The starting design is an antibody Fv modelled against a thioesterase from Gammaproteobacteria, with loops from both its heavy chain (HC) and light chain (LC) resting on the target. All structures and changes in binding described here are computed, not measured.

Target sequence: MVVHQGVAHPNMCDIMGHMTTRYYVAMFDDASYHFLFKAFGWAGDHAQTEGVGWADVKHVIDYADEVGAGDLLEISAQLEKIGGKSLTVSYSMFNISRNNLAATLQSTSVYFDLTARKAIPITDAMRDQASTYLAPASP

Starting design: VH: EVQLVESGGGLVQPGGSLRLSCSASGFTFSNYAMHWVRQVPGKGLVWISFTQAGGGKKAYADSVRGRFIISRDNAKNTLYLEMNNLRGEDTAVYYCARSGILGFDWGQGTLVTVSS VL: DIQLTQSPDSLAVSLGERATINCKSSQSLHFSHPYLQLLNWYQQRPGQPPRLLIHWAYYRASGVPDRFSGSGFGTDFTLTITSLQAEDVAIYYCQQMKSTEWTFGQGTKLEIK

The two are predicted to dock like this:
């Protein structure tokens, strides 16, 4: 599913006109919030109202190609795995202006109780909500 | 609601020329790379060309390189394929396609017939 | 260029039965992670343009029935149709997105037996 659309503005680019890595990460981070909202109904204010959130444990980013000023980007998300307390999501950044894959992110995060400061189980209701986004059998 | 409408197909003699157009609507055409794909009647799909959003970089399948020219007019939301020195093997339905992370969005196609 | 070879070229299957279509790539379509197999499956019904069925080898496109599924990795991929229905009569194509030249397999014609 598409979870972010971005533009590489000139101020995101170095003197050679290439988007710097911080903006790849920033767009992936934006995409992750849209994914969590679509899959679980979770929004950032839930930390204050519900005392729950998601804590990032691991990010693996692979850069495939440069992004130039003015390029239009799409990010899709694929839910790879729902563990007991953890979530593994793959994000793919595609340069629609150039017709190439720009980068990928594999993200692992945990469901977290902010008061108790510990990882907590993903509920059966949350699993049911996200089931349509889950990959069928393992690759 | 992506819409791509091809036009300009028809009957042409071998060695002749023809120009196809693809009118785009329902999206910001100037932001997307665009493609031509063809299908010989009763046979499979063959990618033939693309152009980047700004029209800078283009690529062609070997079977059409040097004979076909892809171009675009972003002010008119139109993609073009200029086909020169046409051969019988170029007889096909020609599809305009927009690429994105989820693959192609397709037009309905226009038939080109190269025959004496 | 990346070449895709489908098998069989055609098959006939009885209503309600299972159809299996294979696609072999000349190069690995994997990028970074096992879940990133840069292969799509398309359906083309008679007289219609192609439509996306499966994205990234495994993920059904919007509106695609769950009787369609994809599997495989690297160079070998499979489209499976369970409980075949009359509207599934079509030509099926695999397509790679690893290179900028999005080449197709030659197609597999599916018919009712």
């Amino acid at each position: 599913m598409v979870v972010h659309q971005g533009v590489a503005h000139p101020n995101m680019c170095d003197i050679m006109g290439h988007m710097t890595t911080r903006y790849y990460v920033a767009m992936f981070d934006d995409a992750s919030y849209h994914f969590l909202f679509k899959a679980f109904g979770w929004a950032g204010d839930h930390a204050q109202t519900e005392g729950v959130g998601w804590a990032d444990v691991k990010h693996v980013i692979d850069y495939a190609d440069e992004v130039g000023a003015g390029d239009l980007l799409e990010i899709s998300a694929q839910l790879e795995k729902i563990g007991g307390k953890s979530l593994t999501v793959s994000y793919s950044m595609f340069n629609i202006s150039r017709n190439n894959l720009a980068a990928t992110l594999q993200s692992t995060s945990v469901y977290f109780d902010l008061t108790a400061r510990k990882a907590i189980p993903i509920t059966d209701a949350m699993r049911d909500q996200a089931s349509t986004y889950l990959a069928p059998a393992s690759p | 609601e992506v819409q791509l409408v091809e036009s300009g197909g028809g009957l042409v003699q071998p060695g002749g020329s023809l120009r196809l157009s693809c009118s785009a609507s329902g999206f910001t055409f100037s932001n997307y790379a665009m493609h031509w794909v063809r299908q010989v009647p009763g046979k499979g799909l063959v990618w033939i060309s693309f152009t980047q959003a700004g029209g800078g970089k283009k690529a062609y399948a070997d079977s059409v390189r040097g004979r076909f020219i892809i171009s675009r007019d972003n002010a008119k939301n139109t993609l073009y394929l200029e086909m020169n020195n046409l051969r019988g093997e170029d007889t096909a339905v020609y599809y305009c396609a927009r690429s994105g992370i989820l693959g192609f969005d397709w037009g309905q196609g226009t038939l080109v017939t190269v025959s004496s | 260029d990346i070449q895709l070879t489908q098998s069989p070229d055609s098959l006939a299957v009885s209503l309600g039965e299972r159809a299996t279509i294979n696609c072999k790539s000349s190069q690995s379509l994997h990028f970074s992670h096992p879940y990133l197999q840069l292969l799509n499956w398309y359906q083309q019904r008679p007289g219609q343009p192609p439509r996306l069925l499966i994205h990234w080898a495994y993920y059904r496109a919007s509106g695609v029935p769950d009787r369609f599924s994809g599997s495989g990795f690297g160079t070998d991929f499979t489209l499976t149709i369970t409980s075949l229905q009359a509207e599934d009569v079509a030509i099926y194509y695999c397509q790679q997105m690893k290179s900028t030249e999005w080449t197709f397999g030659q197609g597999t014609k599916l018919e009712i037996k």

Numbering is sequential along each chain, and residues without an HC or LC label belong to the target. The HC holds the Ile96 to Asn99 segment, largely through backbone hydrogen bonds, and lays HC Ile101 across the strands bearing Glu74 and Phe94. The LC covers Asp62, Gln78, Thr104 and the target's C-terminal tail.

For the first mutant, HC alanine 33 to valine with LC histidine 33 to asparagine, the predicted outcome is a large loss of binding relative to the start. HC Ala33 lies against Asn99 and pairs its backbone with Ile96, while LC His33 contacts Gln106. A branched valine may crowd that pairing, but the mutant cannot be placed reliably, and neither replacement is isolated.

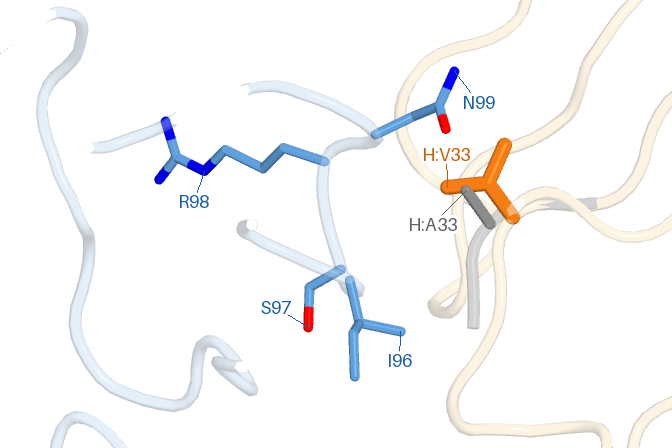
HC alanine 33 to valine near Ile96 and Asn99, with the old side chain gray, the new one orange and target residues blue. Only one of the repeated predictions is pictured each time, with dashes for its possible hydrogen bonds; the discussion ignores those that don't recur across predictions.

With LC tyrosine 35 to phenylalanine, predicted affinity is maintained. The ring still meets Glu80, Ala135 and Pro139 and adds Ser138, suggesting that the hydroxyl contributes little. The start remains the running best.

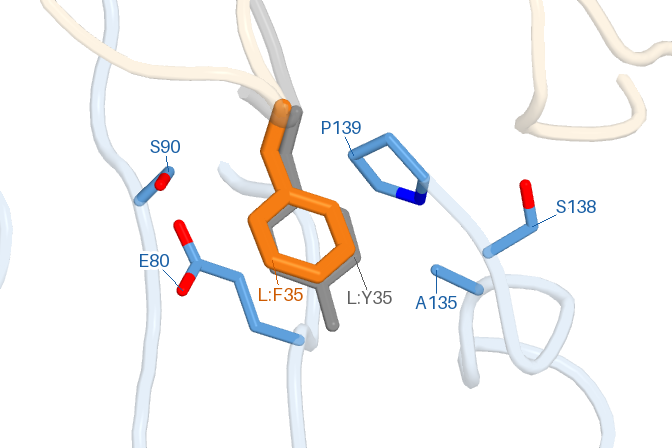
LC tyrosine 35 to phenylalanine near Glu80, Ala135 and Pro139.

When HC alanine 53 to arginine, LC phenylalanine 31 to leucine and LC tyrosine 35 to tryptophan enter together, predicted affinity falls steeply. The original residues respectively pair with the Ser97 backbone, cover the patch around Leu101 and contact the tail. No dependable complex emerges to show which change is responsible.

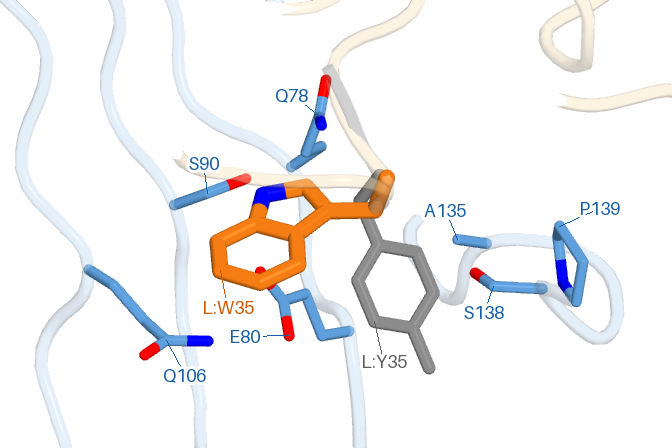
LC tyrosine 35 to tryptophan near Glu80, Ala135 and Pro139.

If HC alanine 33 to leucine, LC leucine 38 to valine and LC histidine 55 to serine are applied, binding is expected to drop sharply. The two original LC residues only graze Leu101 and Gln78, so suspicion falls again on added bulk at HC 33, although the mutant's placement is uncertain.

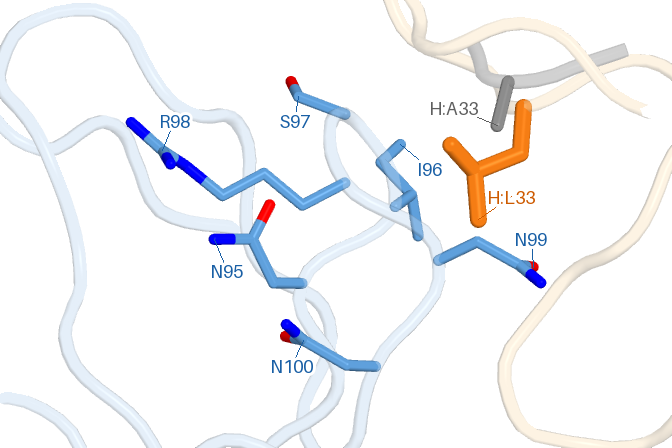
HC alanine 33 to leucine, laid onto the earlier design's pose, near Ile96 and Asn99.

Introducing HC isoleucine 101 to leucine decreases predicted affinity. Leucine keeps Ser76 and Phe94 but loses Ser92 and the backbone hydrogen bond to Glu74, and HC Leu102 leaves Val2. Since the two side chains are isomers, branching next to the backbone probably suits this surface.

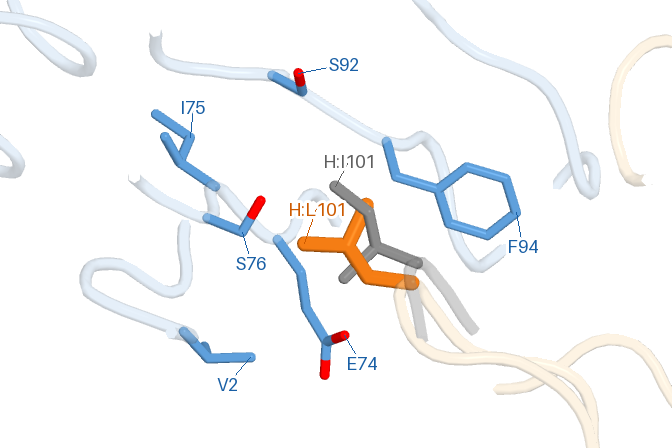
HC isoleucine 101 to leucine near Glu74, Ser76 and Phe94.

The computed binding outcome for HC phenylalanine 50 to leucine with LC tyrosine 59 to tryptophan is a gain, and this mutant becomes the running best. The larger indole keeps Gln78 and Ala135, reaches Leu79 and Glu80, and hydrogen bonds to the Leu79 and Tyr133 backbones. HC Leu50 largely withdraws from Asn99, while HC His35 gains a hydrogen bond to that residue and HC Gln52 gains one to the Arg98 backbone. Either replacement could contribute.

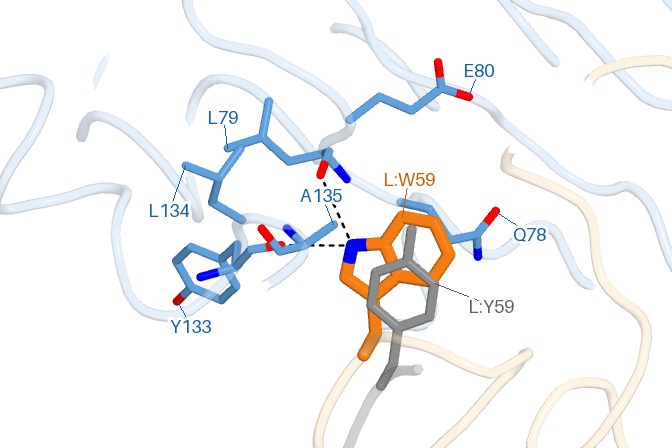
LC tyrosine 59 to tryptophan near Gln78, Leu79 and Tyr133.

With LC serine 32 to aspartate and LC proline 34 to alanine, predicted affinity worsens. LC 32 loses its hydrogen bond to Thr104 and retreats from Asp62, plausibly through repulsion between carboxylates. LC Ala34 meets Thr104 instead of Pro139, and the bond from HC Ile101 to Glu74 disappears, suggesting a wider shift.

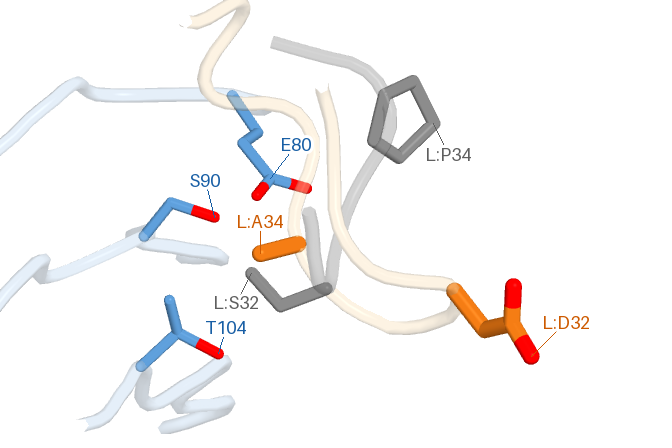
LC serine 32 to aspartate and LC proline 34 to alanine near Glu80 and Thr104, with the old binder laid onto the new pose.

When LC tyrosine 35 to asparagine enters the binder, predicted affinity holds. The small amide gives up the tail contacts but hydrogen bonds to Glu80, while LC His33 loses its own bond there. The exchanges appear to balance, and the replacement is not kept.

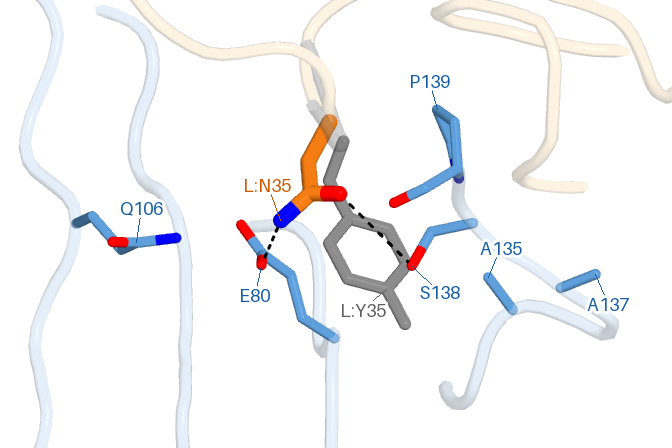
LC tyrosine 35 to asparagine near Glu80, Ala135 and Pro139.

If HC serine 99 to asparagine, HC glycine 100 to phenylalanine and LC phenylalanine 31 to glutamine are applied, predicted binding falls far below the running best. HC Ser99 bonds to Asn99, HC Gly100 skims Phe94 and Ile96, and LC Phe31 covers Ala64 and Leu101. Crowding in the HC loop and loss of the LC ring are both plausible causes, but the modelled arrangement is too uncertain to decide.

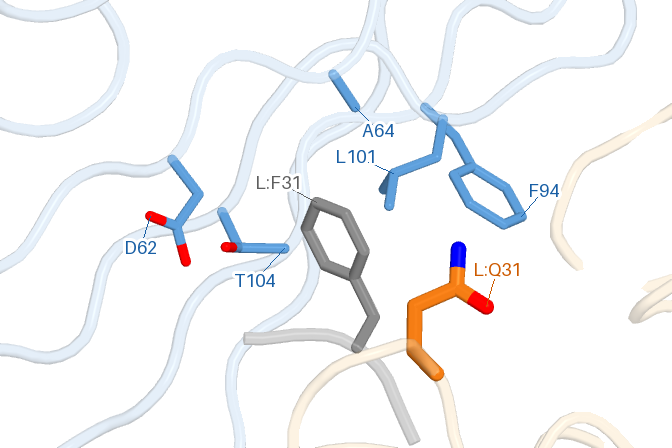
LC phenylalanine 31 to glutamine near Asp62, Ala64 and Leu101.

Introducing HC glutamine 52 to glutamate leaves predicted affinity about the same. Glutamate stays against Arg98 but loses the hydrogen bond to its backbone, consistent with removal of the amide donor. The complementary charge brings no evident net benefit, and glutamine is retained.

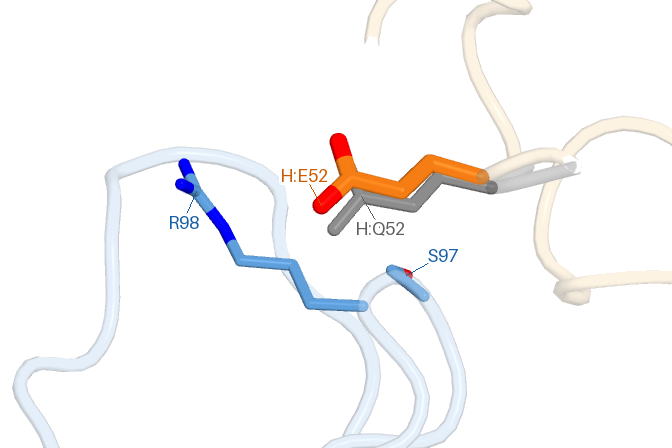
HC glutamine 52 to glutamate near Ser97 and Arg98.

For HC asparagine 31 to leucine with LC threonine 100 to glutamine, the predicted binding outcome is a gain, and both are carried forward. HC Leu31 gives Leu72 a nonpolar partner and recovers a backbone hydrogen bond to Ser97 seen at the start. The longer LC Gln100 keeps its backbone bond to Asn99 and adds a bond to the Arg98 backbone. Their contributions cannot be separated.

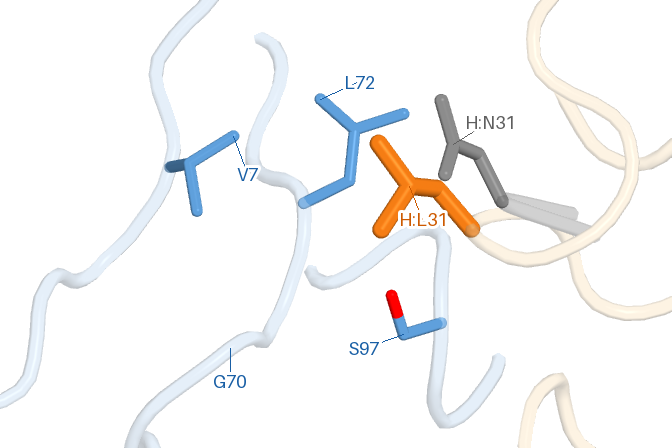
HC asparagine 31 to leucine near Leu72 and Ser97.

With HC serine 99 to threonine, predicted affinity improves, giving a new running best. The hydroxyl still bonds to Asn99, and the residue now fits against Phe94, Ile96 and Asn99. The added methyl group probably fills a small nonpolar gap without disturbing the polar contact.

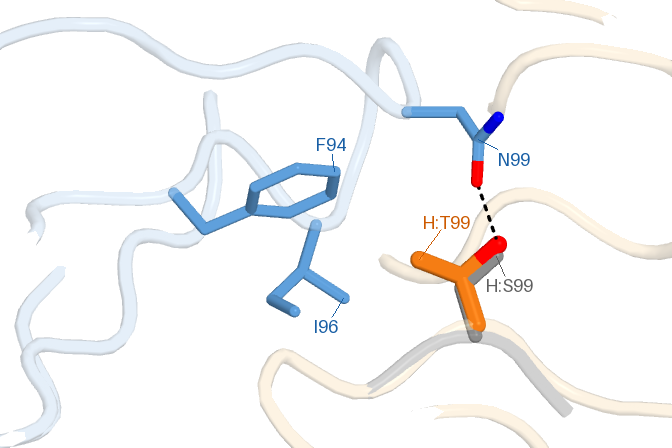
HC serine 99 to threonine near Phe94, Ile96 and Asn99.

When LC tyrosine 58 to isoleucine and LC glutamine 100 to histidine enter together, predicted affinity falls. Isoleucine keeps Pro136 but loses Pro139, and histidine lacks glutamine's side-chain bonds to the Arg98 and Asn99 backbones. HC Ile101 also loses its bond to Glu74, so the cost may be spread across the interface.

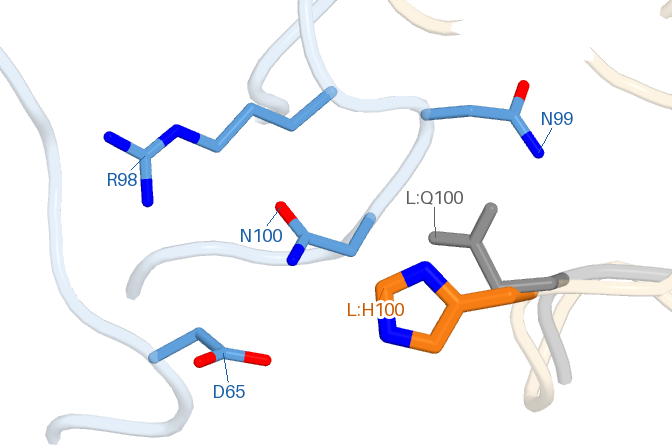
LC glutamine 100 to histidine near Arg98, Asn99 and Asn100.

If HC isoleucine 101 to phenylalanine, LC phenylalanine 31 to methionine and LC tryptophan 59 to phenylalanine are applied, binding is predicted to weaken greatly. HC Phe101 leaves Ser76, Ser92 and Phe94 for Gln5, Leu72 and Ile96, as though too large for the original site. LC Met31 retains only Leu101, and LC Phe59 cannot make the indole's hydrogen bonds.

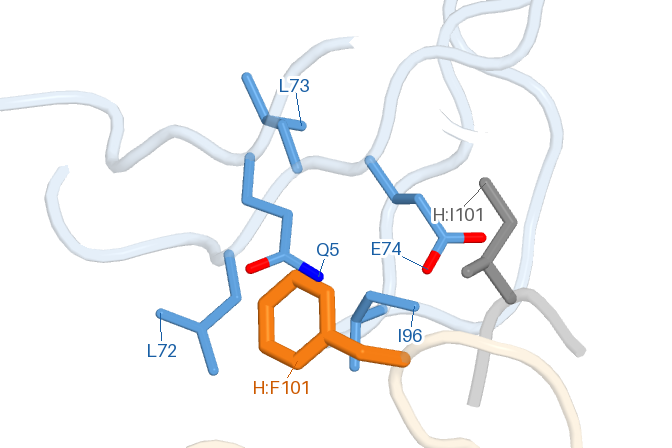
HC isoleucine 101 to phenylalanine near Gln5, Leu72 and Glu74, with the old binder laid onto the new pose.

Introducing HC leucine 50 to phenylalanine, HC isoleucine 101 to valine and LC leucine 36 to asparagine increases predicted affinity, and all three are kept. The restored HC Phe50 lies against Asn99. Valine, branched like isoleucine, preserves the backbone bond to Glu74 and the contacts with Ser76 and Phe94. LC Asn36 adds a hydrogen bond to Thr104, a plausible but unisolated source of the gain.

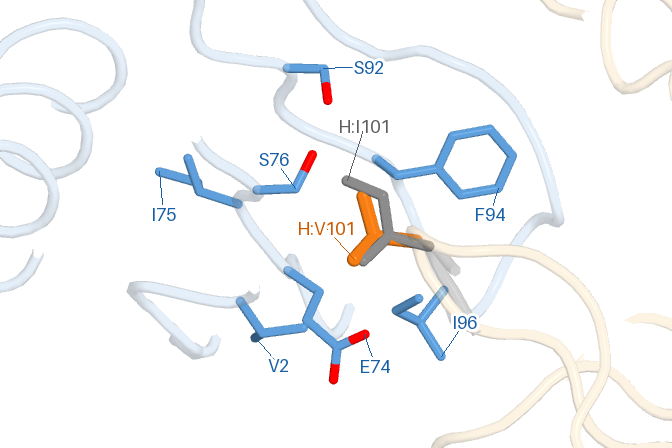
HC isoleucine 101 to valine near Glu74, Ser76 and Phe94.

For HC glutamine 52 to threonine, HC valine 101 to lysine and LC serine 32 to tyrosine, the predicted outcome against the running best is a large loss of binding. The replaced residues hydrogen bond to Arg98, Glu74 and Asp62, respectively. Lysine and tyrosine may be too large for their sites, but no trustworthy structure is available to check this.

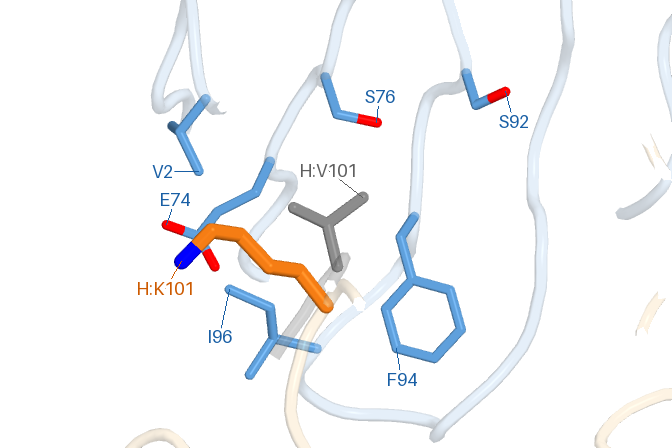
HC valine 101 to lysine near Glu74, Ser76 and Phe94.

The best design overall is the fifteenth mutant: VH: EVQLVESGGGLVQPGGSLRLSCSASGFTFSLYAMHWVRQVPGKGLVWISFTQAGGGKKAYADSVRGRFIISRDNAKNTLYLEMNNLRGEDTAVYYCARTGVLGFDWGQGTLVTVSS VL: DIQLTQSPDSLAVSLGERATINCKSSQSLHFSHPYNQLLNWYQQRPGQPPRLLIHWAYWRASGVPDRFSGSGFGTDFTLTITSLQAEDVAIYYCQQMKSQEWTFGQGTKLEIK

It differs from the start by HC Leu31, HC Thr99, HC Val101, LC Asn36, LC Trp59 and LC Gln100. It is predicted to bind far better, and its interface is modelled with confidence.

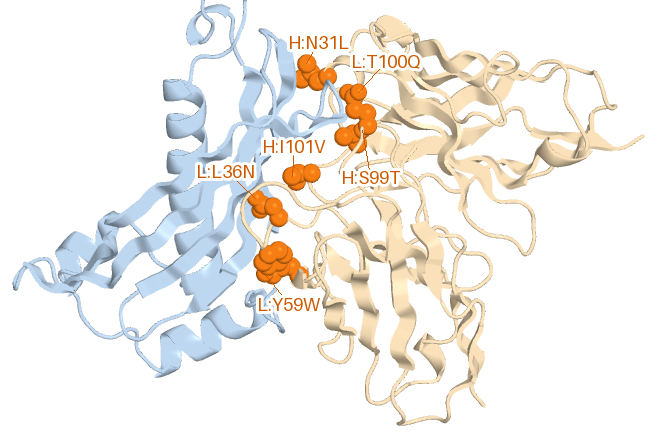
The final complex, with the target pale blue, the binder pale orange and side chains that differ from the start as orange spheres.

The predictions favor a binder that holds the Ile96 to Asn99 segment closely, with alanine at HC 33 and HC 53 for backbone pairing and glutamine at LC 100 as a hydrogen bond donor. The clearest single-replacement evidence supports threonine at HC 99, combining a hydroxyl with a methyl group, and a nonpolar side chain branched next to the backbone at HC 101. Combined replacements suggest leucine at HC 31, phenylalanine at LC 31, tryptophan at LC 59, and small polar residues at LC 32 and LC 36 facing Asp62 and Thr104. LC 35 tolerates phenylalanine or asparagine, and HC 52 tolerates glutamate. The predictions disfavor leucine at HC 101 and, less certainly, added bulk at HC 33, HC 53, HC 100 or HC 101, an acidic or large residue at LC 32, and loss of the aromatic ring at LC 31.